# Nanobody replacements against a nuclear transport factor 2 family protein

An aspartate, set where a short loop ran into a strand, marked this site on a nuclear transport factor 2 family protein from the Terrabacteria group. All structures and binding outcomes here came from computation, not experiment.

Target sequence: MTKDEIQQRIRAIYQDILIDLKVECIDDYFATDYTQVTDHDKVDLAGFKAHLSKLKEVVEKLTVESFKDELVDERQRSVFLRYDVKVLKKDGSEGVVEVYAIFKFNEEGKLVSCRELTQESNRDVQGLGSIS

Starting nanobody: QVQLQESGGGLVQPGGSLRLSCAASGFTLEDSHMSWVRQAPGEGREWVSGISGGDGKTDYADSVKGRFTIARDNVKNTLYLLMDSLKSDDTAVYYCAKRFPGYSWILKNEYESWGQGTQVTVSS

A model of the two together, with the target as the first chain:
Amino acid sequence: MTKDEIQQRIRAIYQDILIDLKVECIDDYFATDYTQVTDHDKVDLAGFKAHLSKLKEVVEKLTVESFKDELVDERQRSVFLRYDVKVLKKDGSEGVVEVYAIFKFNEEGKLVSCRELTQESNRDVQGLGSIS
Amino acid sequence: QVQLQESGGGLVQPGGSLRLSCAASGFTLEDSHMSWVRQAPGEGREWVSGISGGDGKTDYADSVKGRFTIARDNVKNTLYLLMDSLKSDDTAVYYCAKRFPGYSWILKNEYESWGQGTQVTVSS
């Protein structure tokens, strides 16, 4: 994949999967052996589908205005992204989550792995804020 | 497919100790954020303790900090809650729960799976 192909693919994934929460599109973008690590929690493709389905139940709206940092490595077919996600939950609560994510593509142009860290950018009221 | 089975509850005197176990199947415990959650009679569910996937970072509710210890055995795929210095206020049904992966704030009170629970009764 060229740099431009990587950048176009990751933007399409973000729009369809993370913003629009189109669970039915996952297999178009993700390899069957996909693995993801988010804040030390590891999932396979089935686990990611379950996660996205639950987000769809809980979230009213997700907004990503821009990728604040974007670094692409063609040789490794990888992209690093840093961005903020504005979240409106259906219960009316709101927040902003900062995300640092590394994605890798296979030779077929599908995502094979993601490793990410997330953090509330407003205020951390728990030392391990992700545990409850 | 995911199954969680708690055991080790019982009747104990104040100041006593118990060890709860949660046998997990259908997933790798080490890869998941797991929690202990309790429900006292007539009350809502209260988060007690959690352990993160991977590095095993732990956290505790203030009400149990210093008295309870969460641990896991990755070979046996089993989660533990070691309870010391038990008080009558600790009387509850204790549940083992598997959290959805990642996005902890967004999914804070959402759990993928629950066990059936084990009763802990602290009575003089």
């Amino acid at each position: 994949m060229t740099k431009d192909e990587i950048q176009q693919r990751i933007r399409a994934i973000y729009q369809d999967i993370l913003i629009d929460l189109k669970v039915e599109c996952i297999d178009d973008y993700f390899a069957t052996d996909y693995t993801q690590v988010t804040d030390h929690d590891k999932v396979d493709l089935a686990g990611f589908k379950a996660h996205l389905s639950k987000l769809k139940e809980v979230v009213e709206k997700l907004t990503v205005e821009s990728f604040k940092d974007e670094l692409v490595d063609e040789r490794q077919r990888s992209v690093f992204l840093r961005y903020d996600v504005k979240v409106l939950k259906k219960d009316g609560s709101e927040g902003v989550v900062e995300v640092y994510a590394i994605f890798k593509f296979n030779e077929e142009g599908k995502l094979v792995s993601c490793r990410e860290l997330t953090q509330e950018s407003n205020r951390d009221v728990q030392g391990l804020g992700s545990i409850s | 497919q995911v199954q969680l089975q708690e055991s080790g509850g019982g009747l104990v005197q104040p100041g006593g100790s118990l060890r709860l176990s949660c046998a997990a199947s259908g997933f790798t415990l080490e890869d998941s954020h797991m929690s202990w959650v309790r429900q006292a009679p007539g009350e809502g569910r209260e988060w007690v303790s959690g352990i993160s996937g991977g590095d095993g970072k732990t956290d505790y509710a203030d009400s149990v900090k210093g008295r309870f210890t969460i641990a896991r055995d990755n070979v046996k795929n089993t989660l533990y809650l070691l309870m010391d210095s038990l008080k009558s206020d600790d009387t509850a049904v204790y549940y083992c729960a598997k959290r959805f992966p990642g996005y902890s704030w967004i999914l804070k009170n959402e759990y993928e799976s629950w066990g059936q629970g084990t009763q802990v009764t602290v009575s003089s």

Numbering ran sequentially along each chain, with no antibody scheme. Initially, the binder's CDR1 and CDR2 loops met that aspartate, Asp41, and its neighbours, while CDR3 stretched from the target's Lys54 helix to the strands bearing Val87 and Glu120.

## Round 1: D31T/G53R/G54L

Binder Asp31 in CDR1 paired backbones with target Lys42. In CDR2, Gly53 made a backbone hydrogen bond to target Asp41, and Gly54 grazed His40. Predicted affinity decreased relative to the start, which remained the working design.

The variant had no reliable placement. Bulky side chains may have crowded the glycine turn, though no replacement was tested alone.

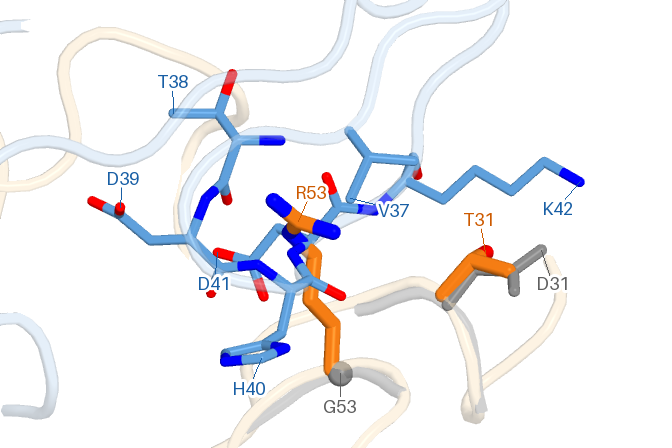
G53R and D31T laid onto the earlier pose near target Asp41 and Lys42, with old side chains gray, new ones orange and target residues blue. Dashes in these pictures mark polar contacts in a single prediction; the discussion ignores those that don't recur across predictions.

## Round 2: S32P/G54D/D55E

Binder Ser32 brushed target Asp41, while Gly54 skimmed target His40 and Asp55 rested against it. This variant was predicted to be a weaker binder than the working design.

Its position was uncertain. Both variants lacking Gly54 had now fared worse, perhaps because the turn needed flexibility, although proline could also have distorted CDR1.

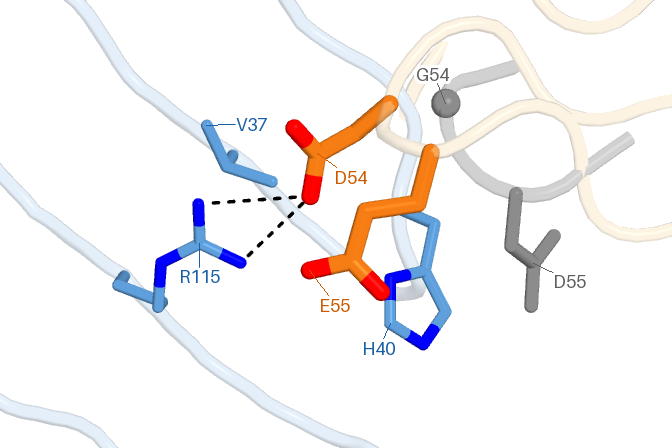
G54D and D55E near target His40 and Arg115.

## Round 3: H33R/S52G/K108G

All three binder residues made only glancing contacts: His33 with target Asp41, Ile131 and Ser132, Ser52 with Asp41, and CDR3's Lys108 with Gln126 and Ser132. The replacements made the nanobody a poorer predicted binder and were dropped.

No dependable complex emerged, and such faint original contacts did not explain the loss.

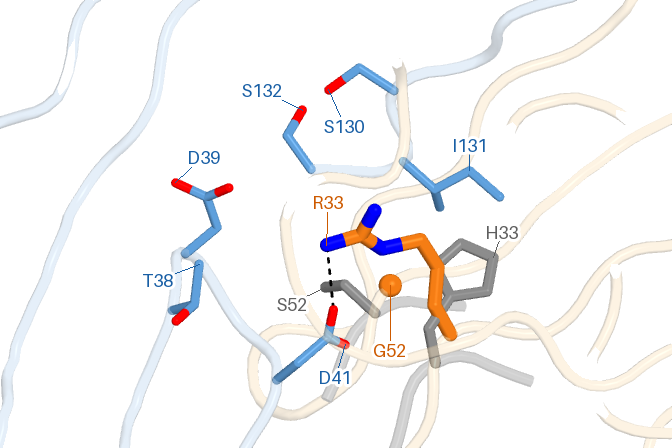
H33R and S52G near target Asp41, Ile131 and Ser132.

## Round 4: T58L/G102Y

Binder Thr58 in CDR2 had no lasting contact, and Gly102 in CDR3 just reached target Thr38 and Asp41. Against the working design, the prediction was roughly equivalent, so neither replacement was kept.

Tyr102 settled against target Thr38, Val43 and His51, but the binder shifted. Its His33 gained a hydrogen bond to target Asp41, while Gly53 lost one and Asp55 and Phe100 gave up some packing. Gains and losses plausibly cancelled.

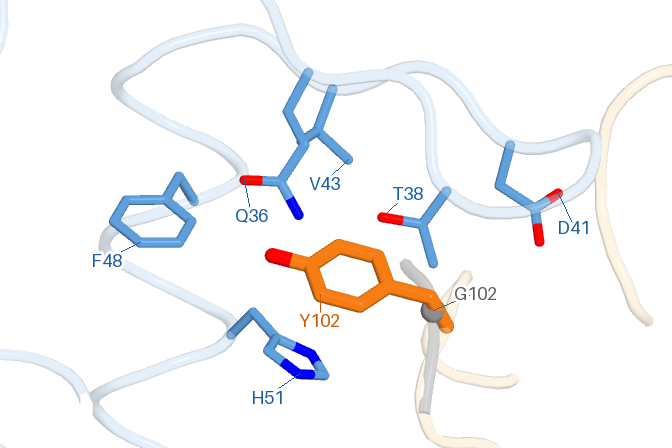
G102Y among target Thr38, Val43 and His51.

## Round 5: S52R/K57P/F100W

In CDR2, Ser52 and Lys57 lightly touched target Asp41 and Leu128, respectively. In CDR3, Phe100 lay on target Ala50 and Lys54. Predicted affinity improved greatly, and this became the working design.

Arg52 formed a salt bridge with target Asp41, Trp100 covered His51 as well as Ala50 and Lys54, and Pro57 grazed His40. Charge pairing and a broader ring on the helix probably outweighed losses such as binder Pro101's hydrogen bond to target His51, though their shares could not be separated.

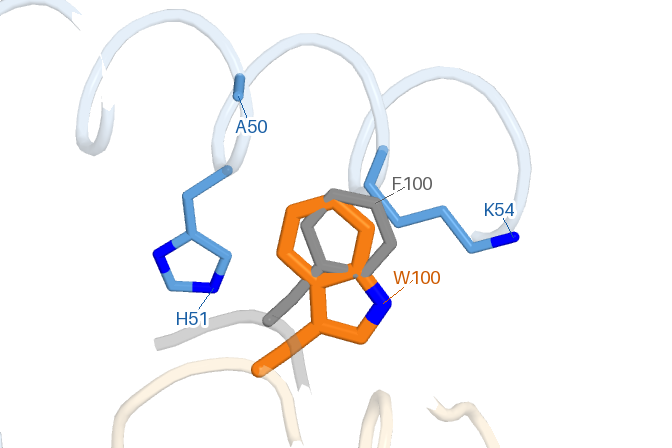
F100W beside target Ala50, His51 and Lys54.

## Round 6: G53P/Y103F

Binder Gly53 bonded through its backbone to target Asp41, and Tyr103 in CDR3 now only brushed Asp39 and Thr118. The modelled complex was likely far looser than with the working design.

Pro53 leaned on target His40, Phe103 moved against His51 and Leu55, and the binder's Arg52 salt bridge vanished. Proline lacks a backbone amide hydrogen, so a disrupted hold on Asp41 was a reasonable explanation, though losing the tyrosine hydroxyl may have contributed.

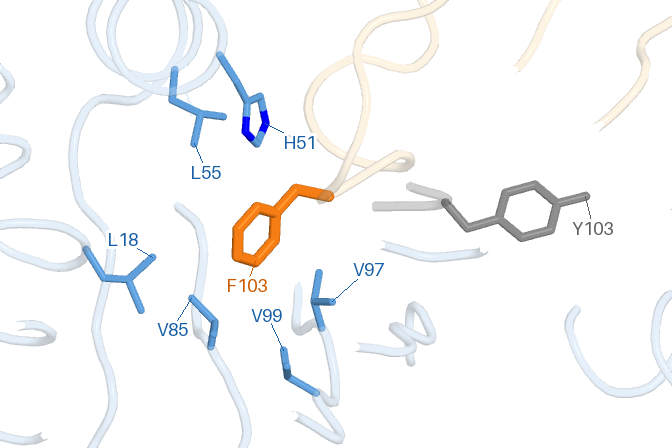
Y103F near target His51 and Leu55, with the old binder laid onto the new pose.

## Round 7: G56S/Y111H

Binder Gly56 in CDR2 skimmed target His40, while Tyr111 in CDR3 had no consistent partner. Computed affinity decreased sharply relative to the working design.

The variant could not be placed with confidence, and the old contacts offered no explanation.

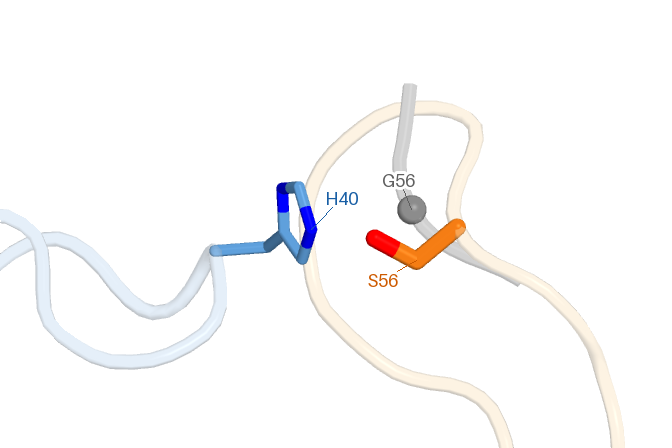
G56S beside target His40.

## Round 8: W100I/Y103K/W105N

Binder Trp100 covered the target helix, Tyr103 grazed Asp39 and Thr118, and Trp105 spanned target Val87, Lys89, Ser93 through Gly95, and Glu120. This CDR3 variant was expected to bind more weakly than the working design.

In a shifted pose, Ile100 retained only target Lys54 and Asn105 only Glu120, while Lys103 made a backbone hydrogen bond to Asp39. Removing three aromatic rings probably sacrificed more packing than the new contacts repaid.

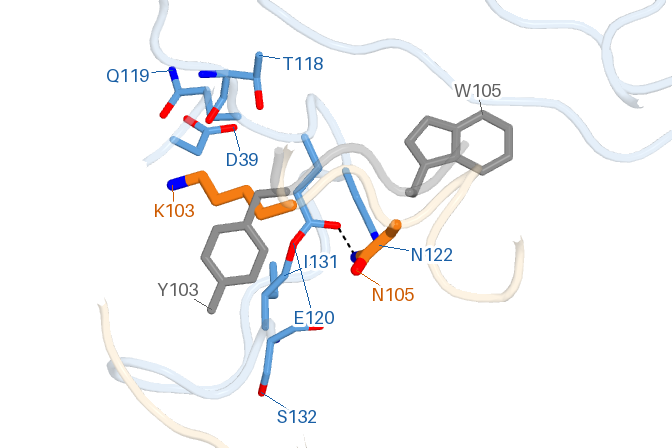
W105N and Y103K near target Asp39 and Glu120.

## Round 9: G56K/K108V/Y111F

Binder Gly56 lay at the edge of target His40, and neither Lys108 nor Tyr111 held a steady contact. The replacements gave an about equivalent predicted binder, so the working design stood.

Lys56 rested on target His40, Phe111 met Leu128, and Val108 brushed Leu128 and Ser132. These contacts may have been too peripheral to matter. Tolerance of lysine also suggested that position 56 did not strictly need glycine.

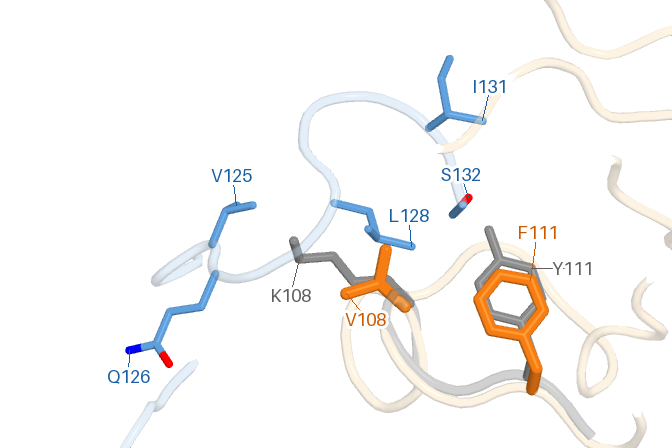
K108V and Y111F near target Leu128 and Ser132.

## Round 10: H33R/Y103W/W105Y

Binder His33 and Tyr103 made faint contacts around target Asp41 and Asp39, whereas Trp105 lay across the strands with a backbone hydrogen bond to Glu120. Against the working design, predicted binding was stronger, and all three replacements were carried forward.

Trp103 reached target Leu18, Val85 and Thr118 and hydrogen-bonded to Glu116. Tyr105 bonded to the backbone of target Glu94 and Gly95, while Arg33 remained loosely engaged. The larger ring at 103 was a plausible but unisolated contributor.

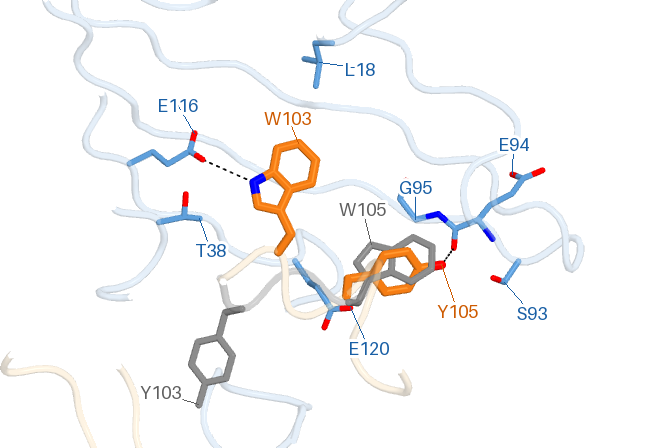
W105Y and Y103W with target Leu18, Glu94, Gly95 and Glu116.

## Round 11: P57K/Y105W

Both replacements restored starting residues. Binder Pro57 by now rested on target His40, and Tyr105 contacted Glu94, Gly95 and Glu120. Modelled affinity improved, making this the working design.

Lys57 lay against target Ile131, and Trp105 regained Val87, Lys89 and Ser93. Binder Arg33 took over the salt bridge to target Asp41 from Arg52, which hydrogen-bonded to His40 instead. Binder Trp103 left target Val85 and Thr118. Wider strand coverage, a freer CDR2, or both could have explained the gain.

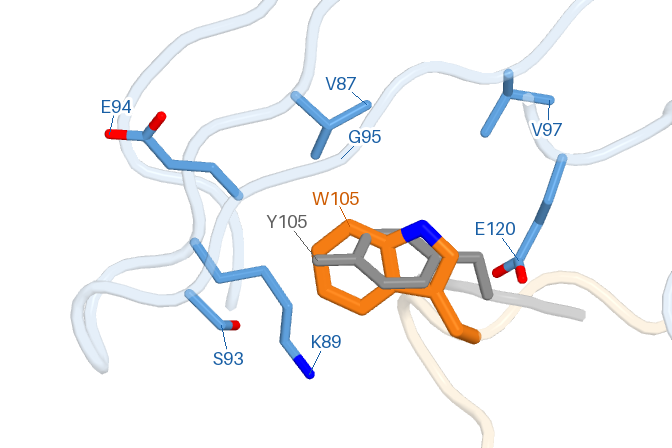
Y105W against target Val87, Lys89 and Glu120.

## Round 12: R52H/D59V/R99Y

Binder Arg52 hydrogen-bonded to target His40 and, like its CDR2 neighbour Asp59, pressed against Ile131. Arg99 in CDR3 bonded to the backbone of target Ser132. The predicted complex was likely much looser than with the working design.

No trustworthy pose resulted. Losing two long, positive hydrogen-bond donors near the target's acidic loop and C-terminus was one possible cause.

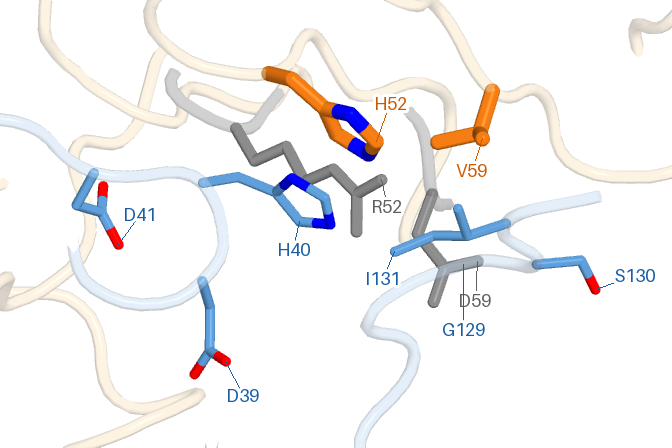
R52H and D59V near target His40, Asp41 and Ile131.

## Round 13: R33N/W103T

Binder Arg33 paired with target Asp41 and bonded to the backbones of Asp39 and Ser130. Trp103 now lay against target Asp39, Gly127 and Ser130. Predicted affinity decreased steeply from that of the working design.

Asn33 and Thr103 still hydrogen-bonded to target Asp41 and Asp39, respectively, but the salt bridge and ring packing disappeared, as did binder Gly53's hydrogen bond. The shorter side chains apparently could not link the target's loop and tail.

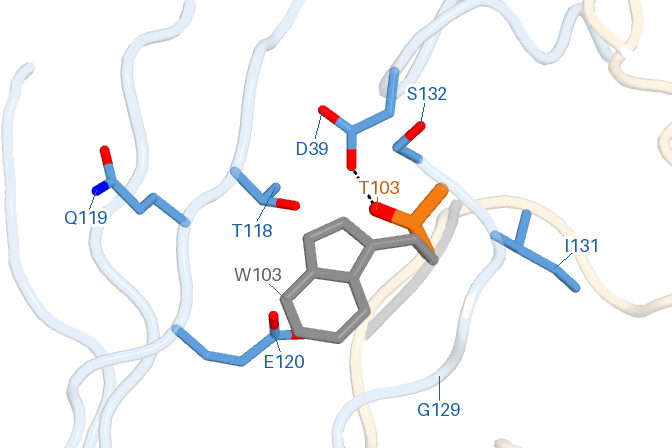
W103T near target Asp39 and Thr118.

## Round 14: D55G/R99S/G102D

Binder Asp55 grazed target His40, Arg99 held the Ser132 backbone, and Gly102 made a backbone hydrogen bond to Asp41. This variant was computed to be a far weaker binder than the working design.

Gly55 and Ser99 had no stable contacts, and Asp102 hydrogen-bonded to target His51. A new carboxylate near target Asp39 and Asp41 may have been repelled, compounding the loss of the binder's arginine.

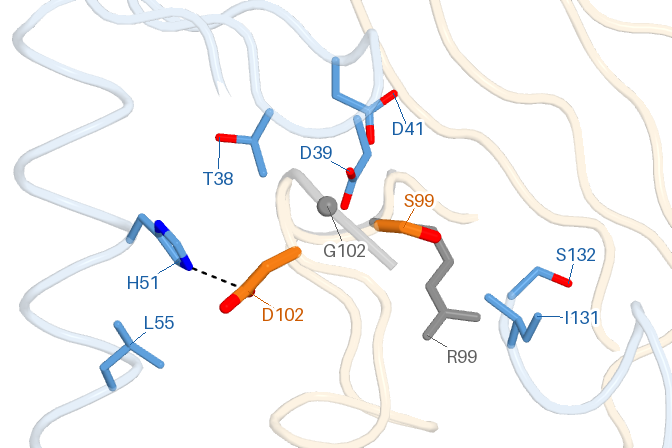
G102D and R99S near target Asp41, His51 and Ser132.

## Round 15: R52G/W103F/L107F

Binder Arg52 engaged target His40 and Ile131, Trp103 bridged Asp39 and Gly127, and Leu107 in CDR3 lay along Lys54, Leu55 and Val58. The replacements made the nanobody a poorer predicted binder than the working design.

Gly52 hardly reached the target. Phe103 moved to target Thr38, His51, Val97 and Thr118, and Phe107 traded Val58 for His51. The new packing probably failed to offset the lost hydrogen bonds.

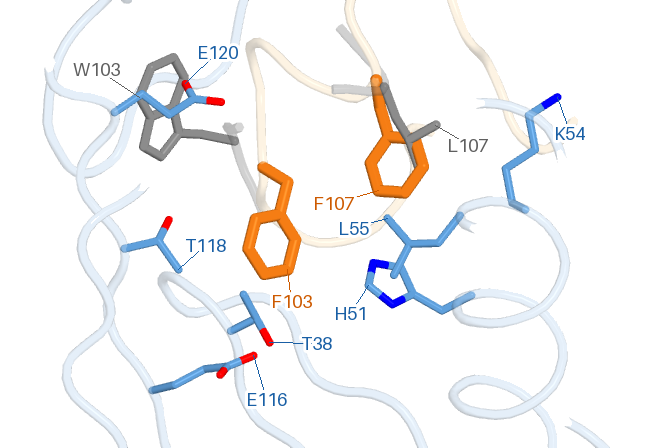
W103F and L107F near target His51, Lys54 and Thr118.

## What this target wanted

The best design came from round 11 and was predicted to bind far better than the start, with a confidently modelled interface. Its net replacements were H33R/S52R/F100W/Y103W.

Final sequence: QVQLQESGGGLVQPGGSLRLSCAASGFTLEDSRMSWVRQAPGEGREWVSGIRGGDGKTDYADSVKGRFTIARDNVKNTLYLLMDSLKSDDTAVYYCAKRWPGWSWILKNEYESWGQGTQVTVSS

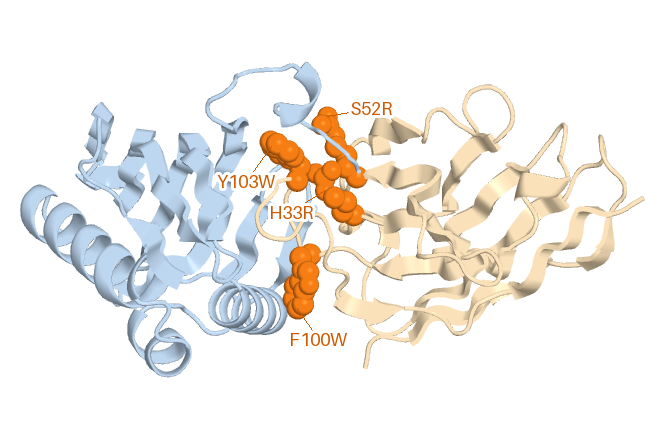
The whole final complex, with the target pale blue, the binder pale orange and side chains differing from the start as orange spheres.

The predictions favored long, positive side chains facing the target's Asp39 to Asp41 segment and C-terminal tail, supplied by binder Arg33, Arg52 and Arg99. They also favored large aromatics in CDR3: Trp100 on the target helix, Trp103 between loop and tail, and Trp105 across the strands. Binder Asp31's backbone pairing, the hydrophobic Pro101, Ile106 and Leu107, and Glu110's salt bridge to target Lys54 supported that interface.

The predictions disfavored variants that shrank those arginines or tryptophans, replaced binder Gly53 or Gly54, or put an acid at binder position 102. Extra contacts at the rim brought no clear benefit. Since every round combined replacements, these preferences for individual positions remained inferences.